A methionine in the target's N-terminal helix lay at the heart of the binding site, surrounded by nonpolar side chains from the starting minibinder. The target was a transcriptional coactivator p15 (PC4) C-terminal domain-containing protein from the FCB group. All structures and effects described here came from computed predictions of the interface, and none was confirmed by experiment.

Target: MGFFHYLNIMRCIMAEDSNLIASFQKNSQEEFRFSVTNFKGHEYADIRIFYEKDGDFFPSKKGITVSLDTWKDFKESFEKLETELQSRDLLPEDQADQDDA

Starting binder, 89 residues: ESAPERLIRLMEMLLNLLEKYLETKEPGTSEEAREIFRMMERLLKSIERSAGPDMASLVSRLRNMLSRLKEPVEKFIEIIEEEARRRNQ

Co-folded model of the target and the binder:
Amino acid sequence: MGFFHYLNIMRCIMAEDSNLIASFQKNSQEEFRFSVTNFKGHEYADIRIFYEKDGDFFPSKKGITVSLDTWKDFKESFEKLETELQSRDLLPEDQADQDDA
Amino acid sequence: ESAPERLIRLMEMLLNLLEKYLETKEPGTSEEAREIFRMMERLLKSIERSAGPDMASLVSRLRNMLSRLKEPVEKFIEIIEEEARRRNQ
């Protein structure tokens, strides 16, 4: 095995992680992942539940893929949803001054 | 710069160092690579000690990346060291 073989393996490991943009735990065995993915030569935004098995995470079928040309509409719609959640006081604790009422 | 961001930056520095070896052939590269890898291991342990439950998935990703990098890095370094020994004969 030569230098290029091992360098390629290392670069693939790093490229995989650089495509994962954000994640947070959903439960003890699942997490949400926000990623940039490639499908048939086109890049997409992906929001998906991953599940843990044997120390590694794998994608589930539960997720959405957003084309980049519709990203602006998606973001604006998501922001409207967040605004409505805030106006209804539905967002959970961890907000410092939520006990004043 | 957060500790997780620093760890990823160290990983990138290590890979760039090893890639540069292909052009420079500097034999001291192997010692530098081993030092950076030890720094990465120590930083991961520090992150693991300080992380709460909200960081669990990030810590698992970093641990997995480091674990997967270990063998190819070690093999690359072994080849560097073998080349250095052959040149000194």

The binder's first and third helices cradled that methionine, Met10, along with the target's Phe3, Tyr6, Ile13 and Met14. Salt bridges reached the target's Arg11, Glu16 and Asp17. Each variant below carried swaps in the binder and was compared with the parent sequence, meaning the best design up to that point.

I8K/S57L/R61K/I80L was expected to leave affinity about the same, so the parent sequence stayed. Binder Lys8 traded a faint touch on target Met14 for a salt bridge to target Asp17, and binder Lys61 preserved arginine's bridge to that same aspartate. Binder Leu57 only grazed the target, and Leu80 took over isoleucine's contact with target Phe3.

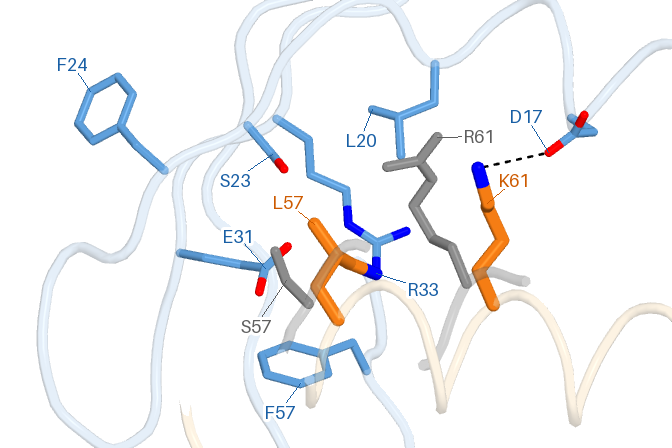
R61K and S57L near target Asp17, Leu20, Ser23 and Phe24, with old side chains in gray, new ones in orange and target residues in blue. Only one of the repeated predictions is pictured each time, with dashes for its possible hydrogen bonds; the text goes by what most predictions agree on, which may be fewer bonds.

R61E/L69E was expected to reduce affinity greatly, and no reliable binding arrangement emerged. Binder Arg61 had paired with target Asp17, and binder Leu69 had rested on target Met10 and Ile13. The glutamates plausibly set like charges together and buried a charge in a nonpolar patch.

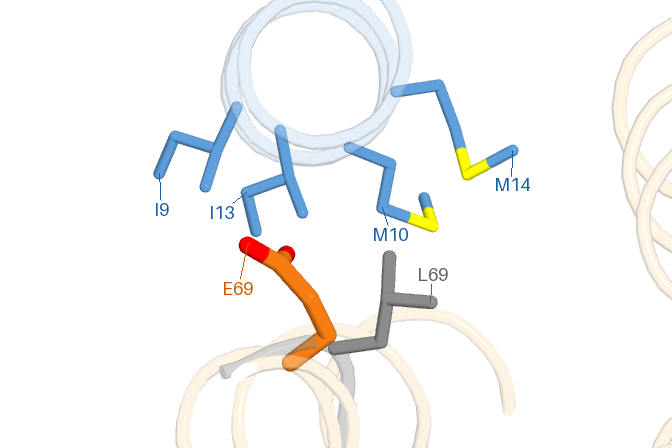
L69E overlaid on the earlier pose, beside target Met10, Ile13 and Met14.

S57P/M65K was expected to enhance affinity greatly and became the parent sequence. Where serine had hardly reached the target, binder Pro57 sat against Thr37, Asp46 and Phe50 on the target's strands. Binder Lys65 replaced methionine's contacts with hydrogen bonds to the backbone of target Ile13, Met14 and Glu16, at a helix end where exposed carbonyls generally welcome a positive charge. Binder Pro53 and Leu58 also reached target Phe39 and Phe58, respectively. The interface thus spread across the strands, though neither swap could be credited alone.

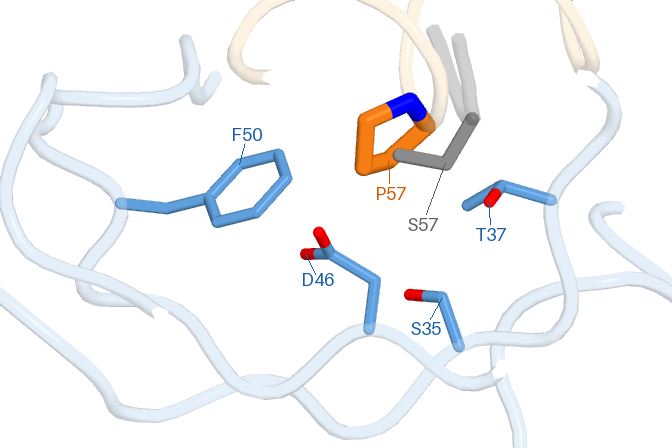
S57P with target Ser35, Thr37, Asp46 and Phe50, the old binder overlaid on the new pose.

With L18Y/P57N, affinity was expected to fall sharply, and the binder could not be placed with confidence. Tyrosine may have crowded target Met10, which binder Leu18 had touched, while asparagine may have lost proline's compact fit on the strands.

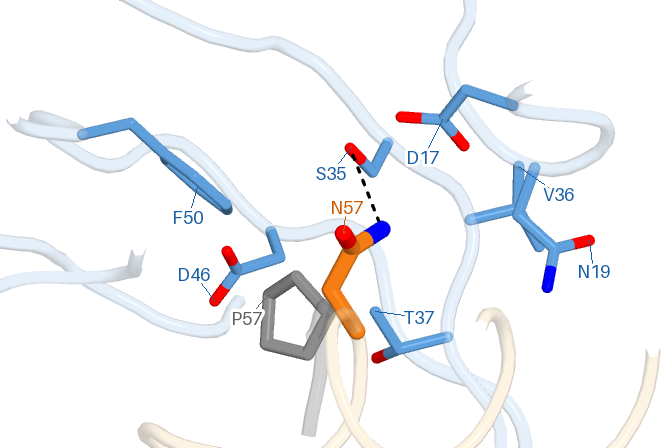
P57N near target Thr37, Asp46 and Phe50.

The variant I8E/T24S/D54E/F76L was expected to reduce affinity. Binder Glu8 lost isoleucine's contact with target Phe58, and binder Glu54 lacked the earlier backbone hydrogen bond to target Arg48. The salt bridge from binder Glu5 to target Lys53 also disappeared. Binder Leu76 still covered the target helix and position 24 lay outside the interface, so the losses along the strands seemed the likelier cause.

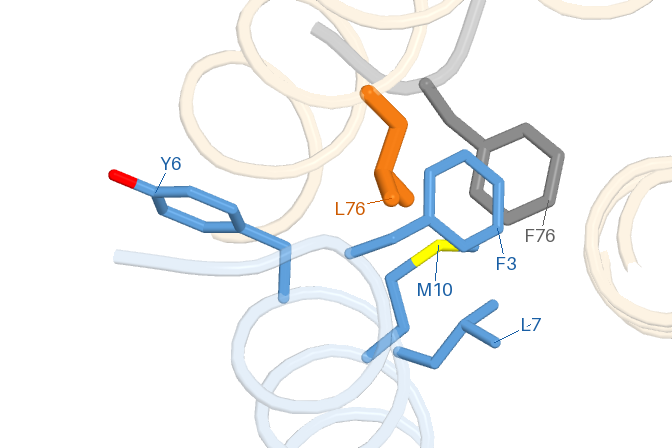
F76L among target Phe3, Tyr6, Leu7 and Met10.

Reduced affinity was also expected for E5R/R9Q. Binder Glu5 had paired with target Lys53 and leaned on target Phe58, whereas arginine bridged to target Asp56, and binder Ile8 came away from that phenylalanine. Position 9 had no lasting contact in either form. The new charge pair apparently did not make up for the old arrangement.

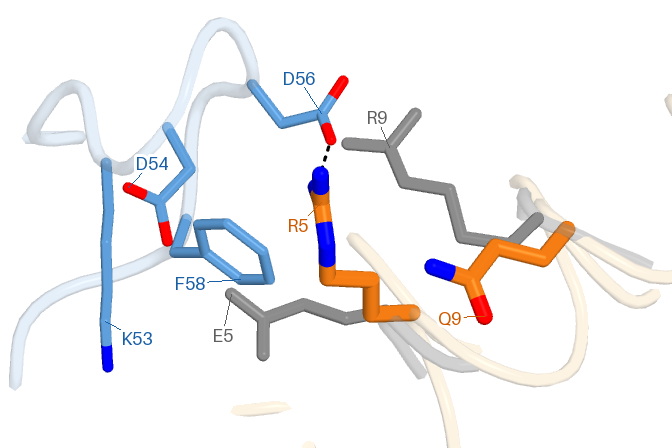
E5R and R9Q with target Lys53, Asp54, Asp56 and Phe58.

S60A/R63P was expected to reduce affinity. Alanine removed the hydrogen bond from binder Ser60 to the backbone of target Asn38, and a proline within the third helix may have distorted it. The binder shifted, losing its Glu5 bridge to target Lys53 and its Ile8 contact with target Phe58.

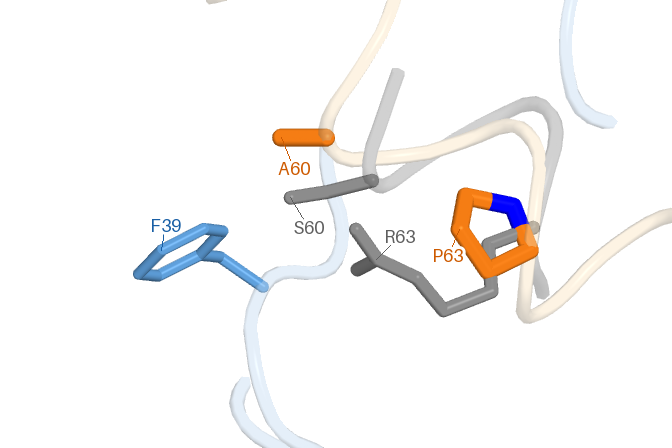
S60A and R63P near target Phe39, the old binder overlaid on the new pose.

For D54E/P72K, the expected reduction in affinity was large, with no dependable model of the complex. Binder Pro72 had nestled among target Tyr6, Ile9 and Met10, probably a poor place for a long, charged lysine. The swap at binder Asp54, which had met target Arg48 and Lys61, may have contributed.

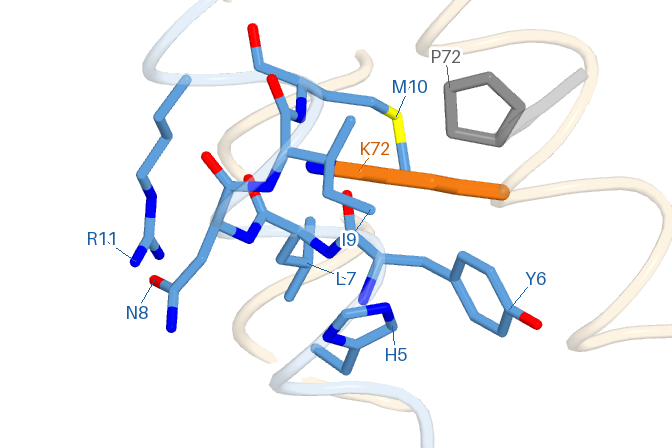
P72K overlaid on the earlier pose, beside target Tyr6, Ile9 and Met10.

E5D/R63E/K65H/I79K was expected to reduce affinity. The shorter binder Asp5 scarcely reached target Lys53, and binder His65 kept the backbone hydrogen bond to target Ile13 but not those to Met14 and Glu16. Binder Glu63 made no stable contact, while Lys79 added a bond to the backbone of target Met1. Lost reach at positions 5 and 65 may have outweighed that addition.

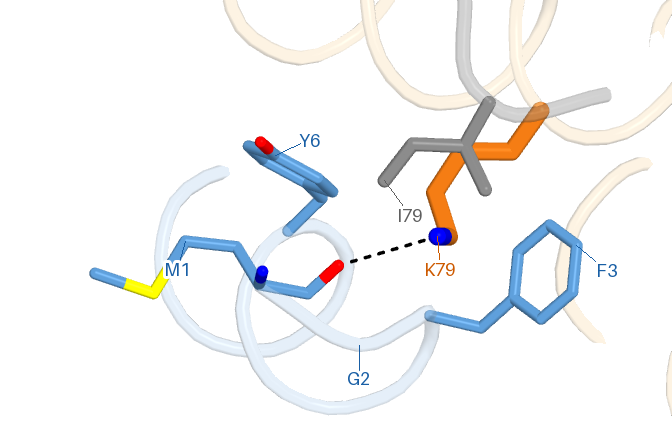
I79K with target Met1, Gly2, Phe3 and Tyr6.

A steep reduction in affinity was expected from L22G/L43E/K65L/I80L, which yielded no trustworthy placement. Leucine at binder position 65 could not supply lysine's side-chain hydrogen bonds, a plausible cause. Glycine also removed a side chain that had touched target Phe3 and Leu7, and binder Glu43 put a charge in the second helix, away from the interface. Their shares could not be separated.

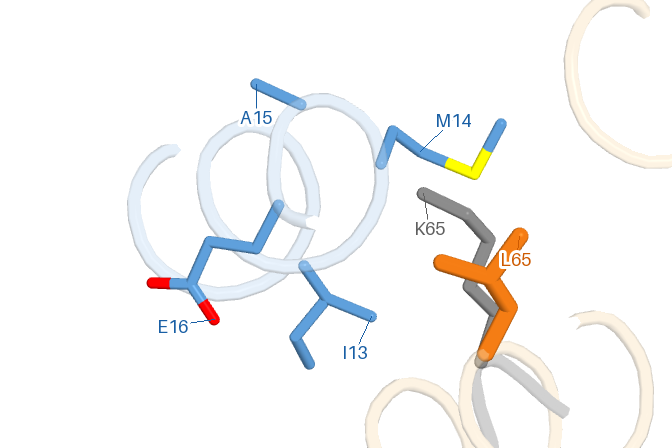
K65L overlaid on the earlier pose, beside target Ile13, Met14, Ala15 and Glu16.

S60V/R68Q was expected to enhance affinity, and both swaps entered the parent sequence. Binder Val60 lay against target Asn38 in place of serine's hydrogen bond, and binder Ala56 gained a backbone hydrogen bond to target Thr37. Binder Gln68 stayed on target Ile13 but gave up the salt bridge to Glu16. A closer fit along the strand may have mattered more than the lost polar contacts.

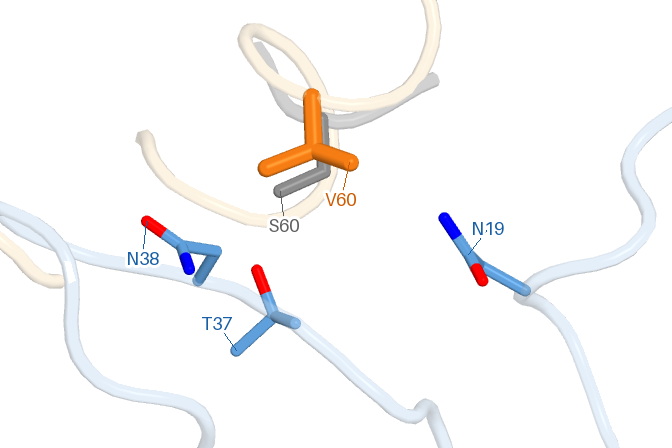
S60V near target Asn19, Thr37 and Asn38.

Enhanced affinity was expected for E12K/L22G/W69-bearing swaps, E12K/L22G/L69W/F76L, and all were carried forward. Binder Lys12 brought an idle position onto target Met14 and into a salt bridge with target Asp56. Binder Trp69 covered target Met10, Ile13 and Met14 and hydrogen-bonded to the Met10 backbone, as suits a broad ring bearing an NH group. Binder Gly22 largely withdrew from the target, and Leu76 touched target Phe3 and Tyr6. Both L22G and F76L had appeared in rejected variants, so the new contacts at 12 and 69 were the likelier source of the gain.

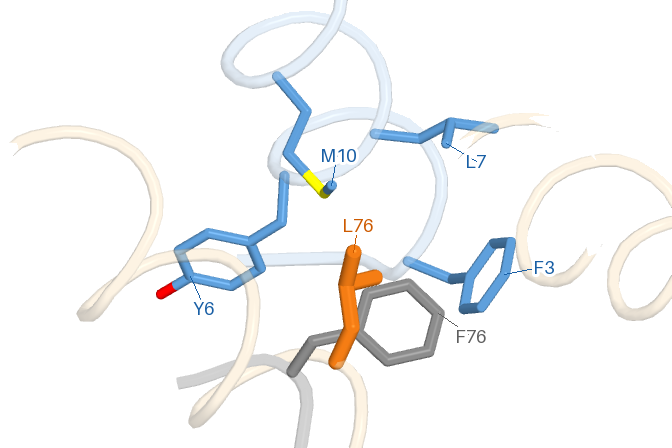
F76L beside target Phe3, Tyr6, Leu7 and Met10.

L58V/P72Q was expected to reduce affinity greatly. The shorter binder Val58 kept target Pro59 but lost target Phe58, while binder Gln72 lost target Tyr6. Each swap thus left an aromatic ring less covered, a likely cost, and the bond from binder Ala56 to target Thr37 vanished too.

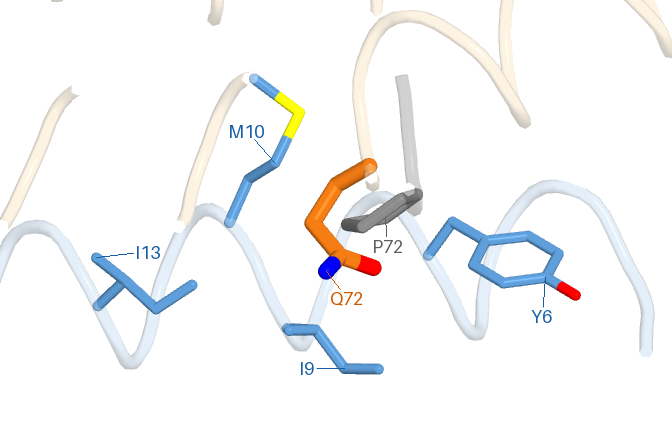
P72Q with target Tyr6, Ile9, Met10 and Ile13.

Affinity was expected to drop steeply with R61Y/K75W. Binder Tyr61 still touched target Asp17 but could not form a salt bridge, which perhaps cost more than was saved by removing a positive charge near target Arg33. Binder Trp75 met target Tyr6 as lysine had. Elsewhere, binder Pro53, Met55 and Ala56 lost contacts along the strands.

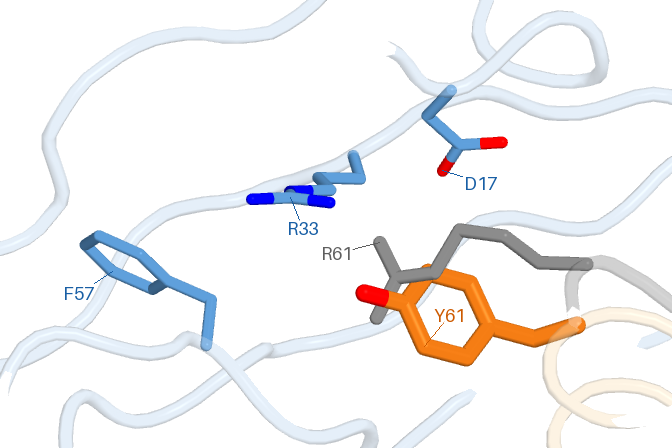
R61Y near target Asp17, Arg33 and Phe57.

I8A/K70R was expected to reduce affinity markedly. Binder Ala8 still reached target Phe58, and position 70 stayed out of contact. However, binder Leu58 left that phenylalanine, Met11 left target Met14, and Lys65 lost its bond to target Ile13. New hydrogen bonds formed elsewhere, but the small alanine may have loosened the nonpolar cluster.

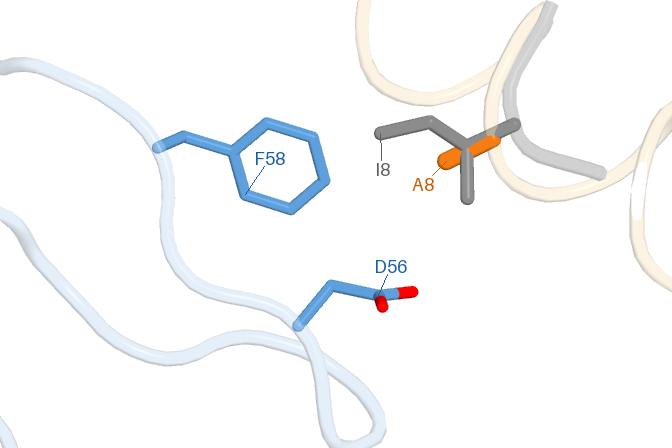
I8A with target Asp56 and Phe58.

For Y21H/D54L, a large reduction in affinity was expected. Binder His21 remained on target Phe3, and binder Leu54 spread from target Lys61 onto Arg48, Pro59 and Ser60. That mostly polar patch may have suited leucine poorly: nearby, binder Ala56 lost its bond to target Thr37, and binder Pro57 and Leu58 lost part of their footing.

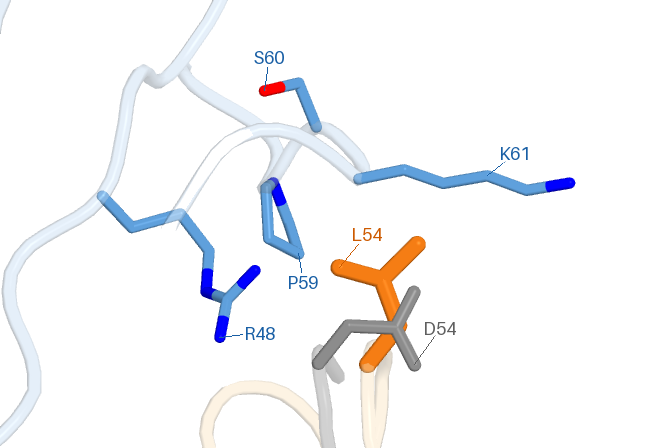
D54L among target Arg48, Pro59, Ser60 and Lys61.

A56I/W69L was expected to reduce affinity greatly. Binder Ala56 had bonded to target Thr37 and touched Phe39, but the bulkier isoleucine held neither, perhaps for lack of room. Returning binder position 69 to leucine kept the nonpolar contacts while removing the hydrogen bond to target Met10.

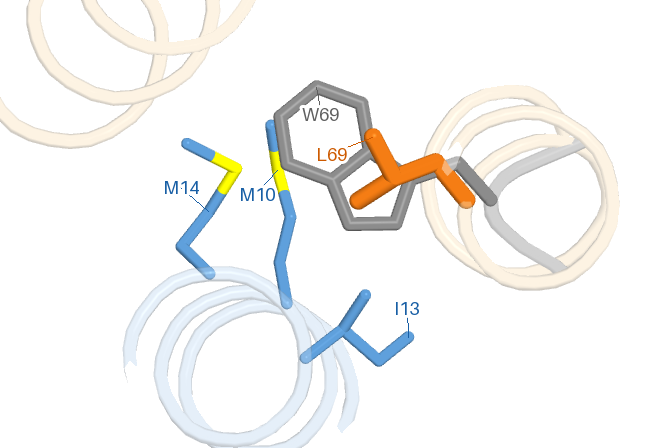
W69L with target Met10, Ile13 and Met14, the old binder overlaid on the new pose.

Much reduced affinity was expected for I8W/V60T. Binder Trp8 kept target Phe58 and added target Met14 and Asp56, while binder Thr60 gained a hydrogen bond to the backbone of target Asn38. Apart from the loss of the bond between binder Ala56 and target Thr37, the contacts did not explain the result.

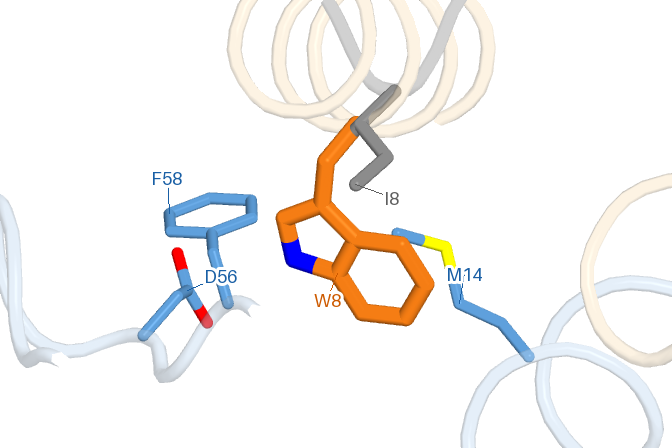
I8W beside target Met14, Asp56 and Phe58.

The best design overall carried E12K/L22G/S57P/S60V/M65K/R68Q/L69W/F76L, a combination expected to enhance affinity greatly over the start.

Final binder: ESAPERLIRLMKMLLNLLEKYGETKEPGTSEEAREIFRMMERLLKSIERSAGPDMAPLVVRLRNKLSQWKEPVEKLIEIIEEEARRRNQ

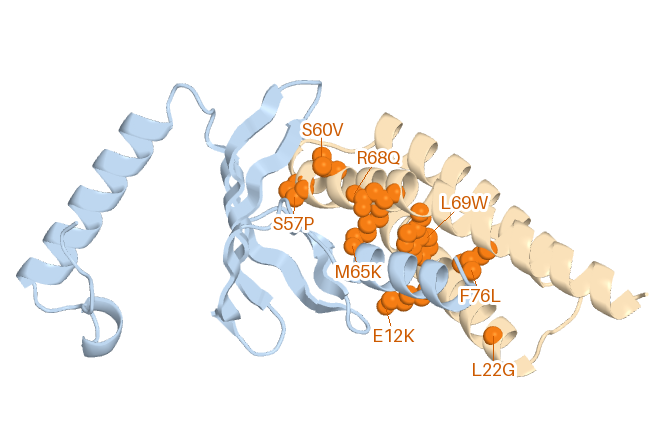
The whole final complex, with the target in pale blue, the binder in pale orange and side chains that differ from the start as orange spheres.

The predictions favored a binder that held both the target's N-terminal helix and its strands, although every swap came in a group and single-position preferences remained inferences. On the helix, they favored nonpolar cover from binder Met11, Leu15, Leu18, Trp69, a compact Pro72 and Leu76, with Lys65 bonding to the backbone at the helix end. On the strands, they favored a small Ala56, Pro57 and a nonpolar Val60 in the binder, with its medium-sized Ile8 and Leu58 against target Phe58. Around the rim, binder Glu5, Lys12, Glu19 and Arg61 complemented target Lys53, Asp56, Arg11 and Asp17, respectively. The predictions went against variants that put charge at binder positions 69 or 72, removed the positive charge at 61 or 65, replaced Glu5 or Asp54, or greatly resized Ile8. Extra contacts did not rescue variants that lost the backbone bond between binder Ala56 and target Thr37.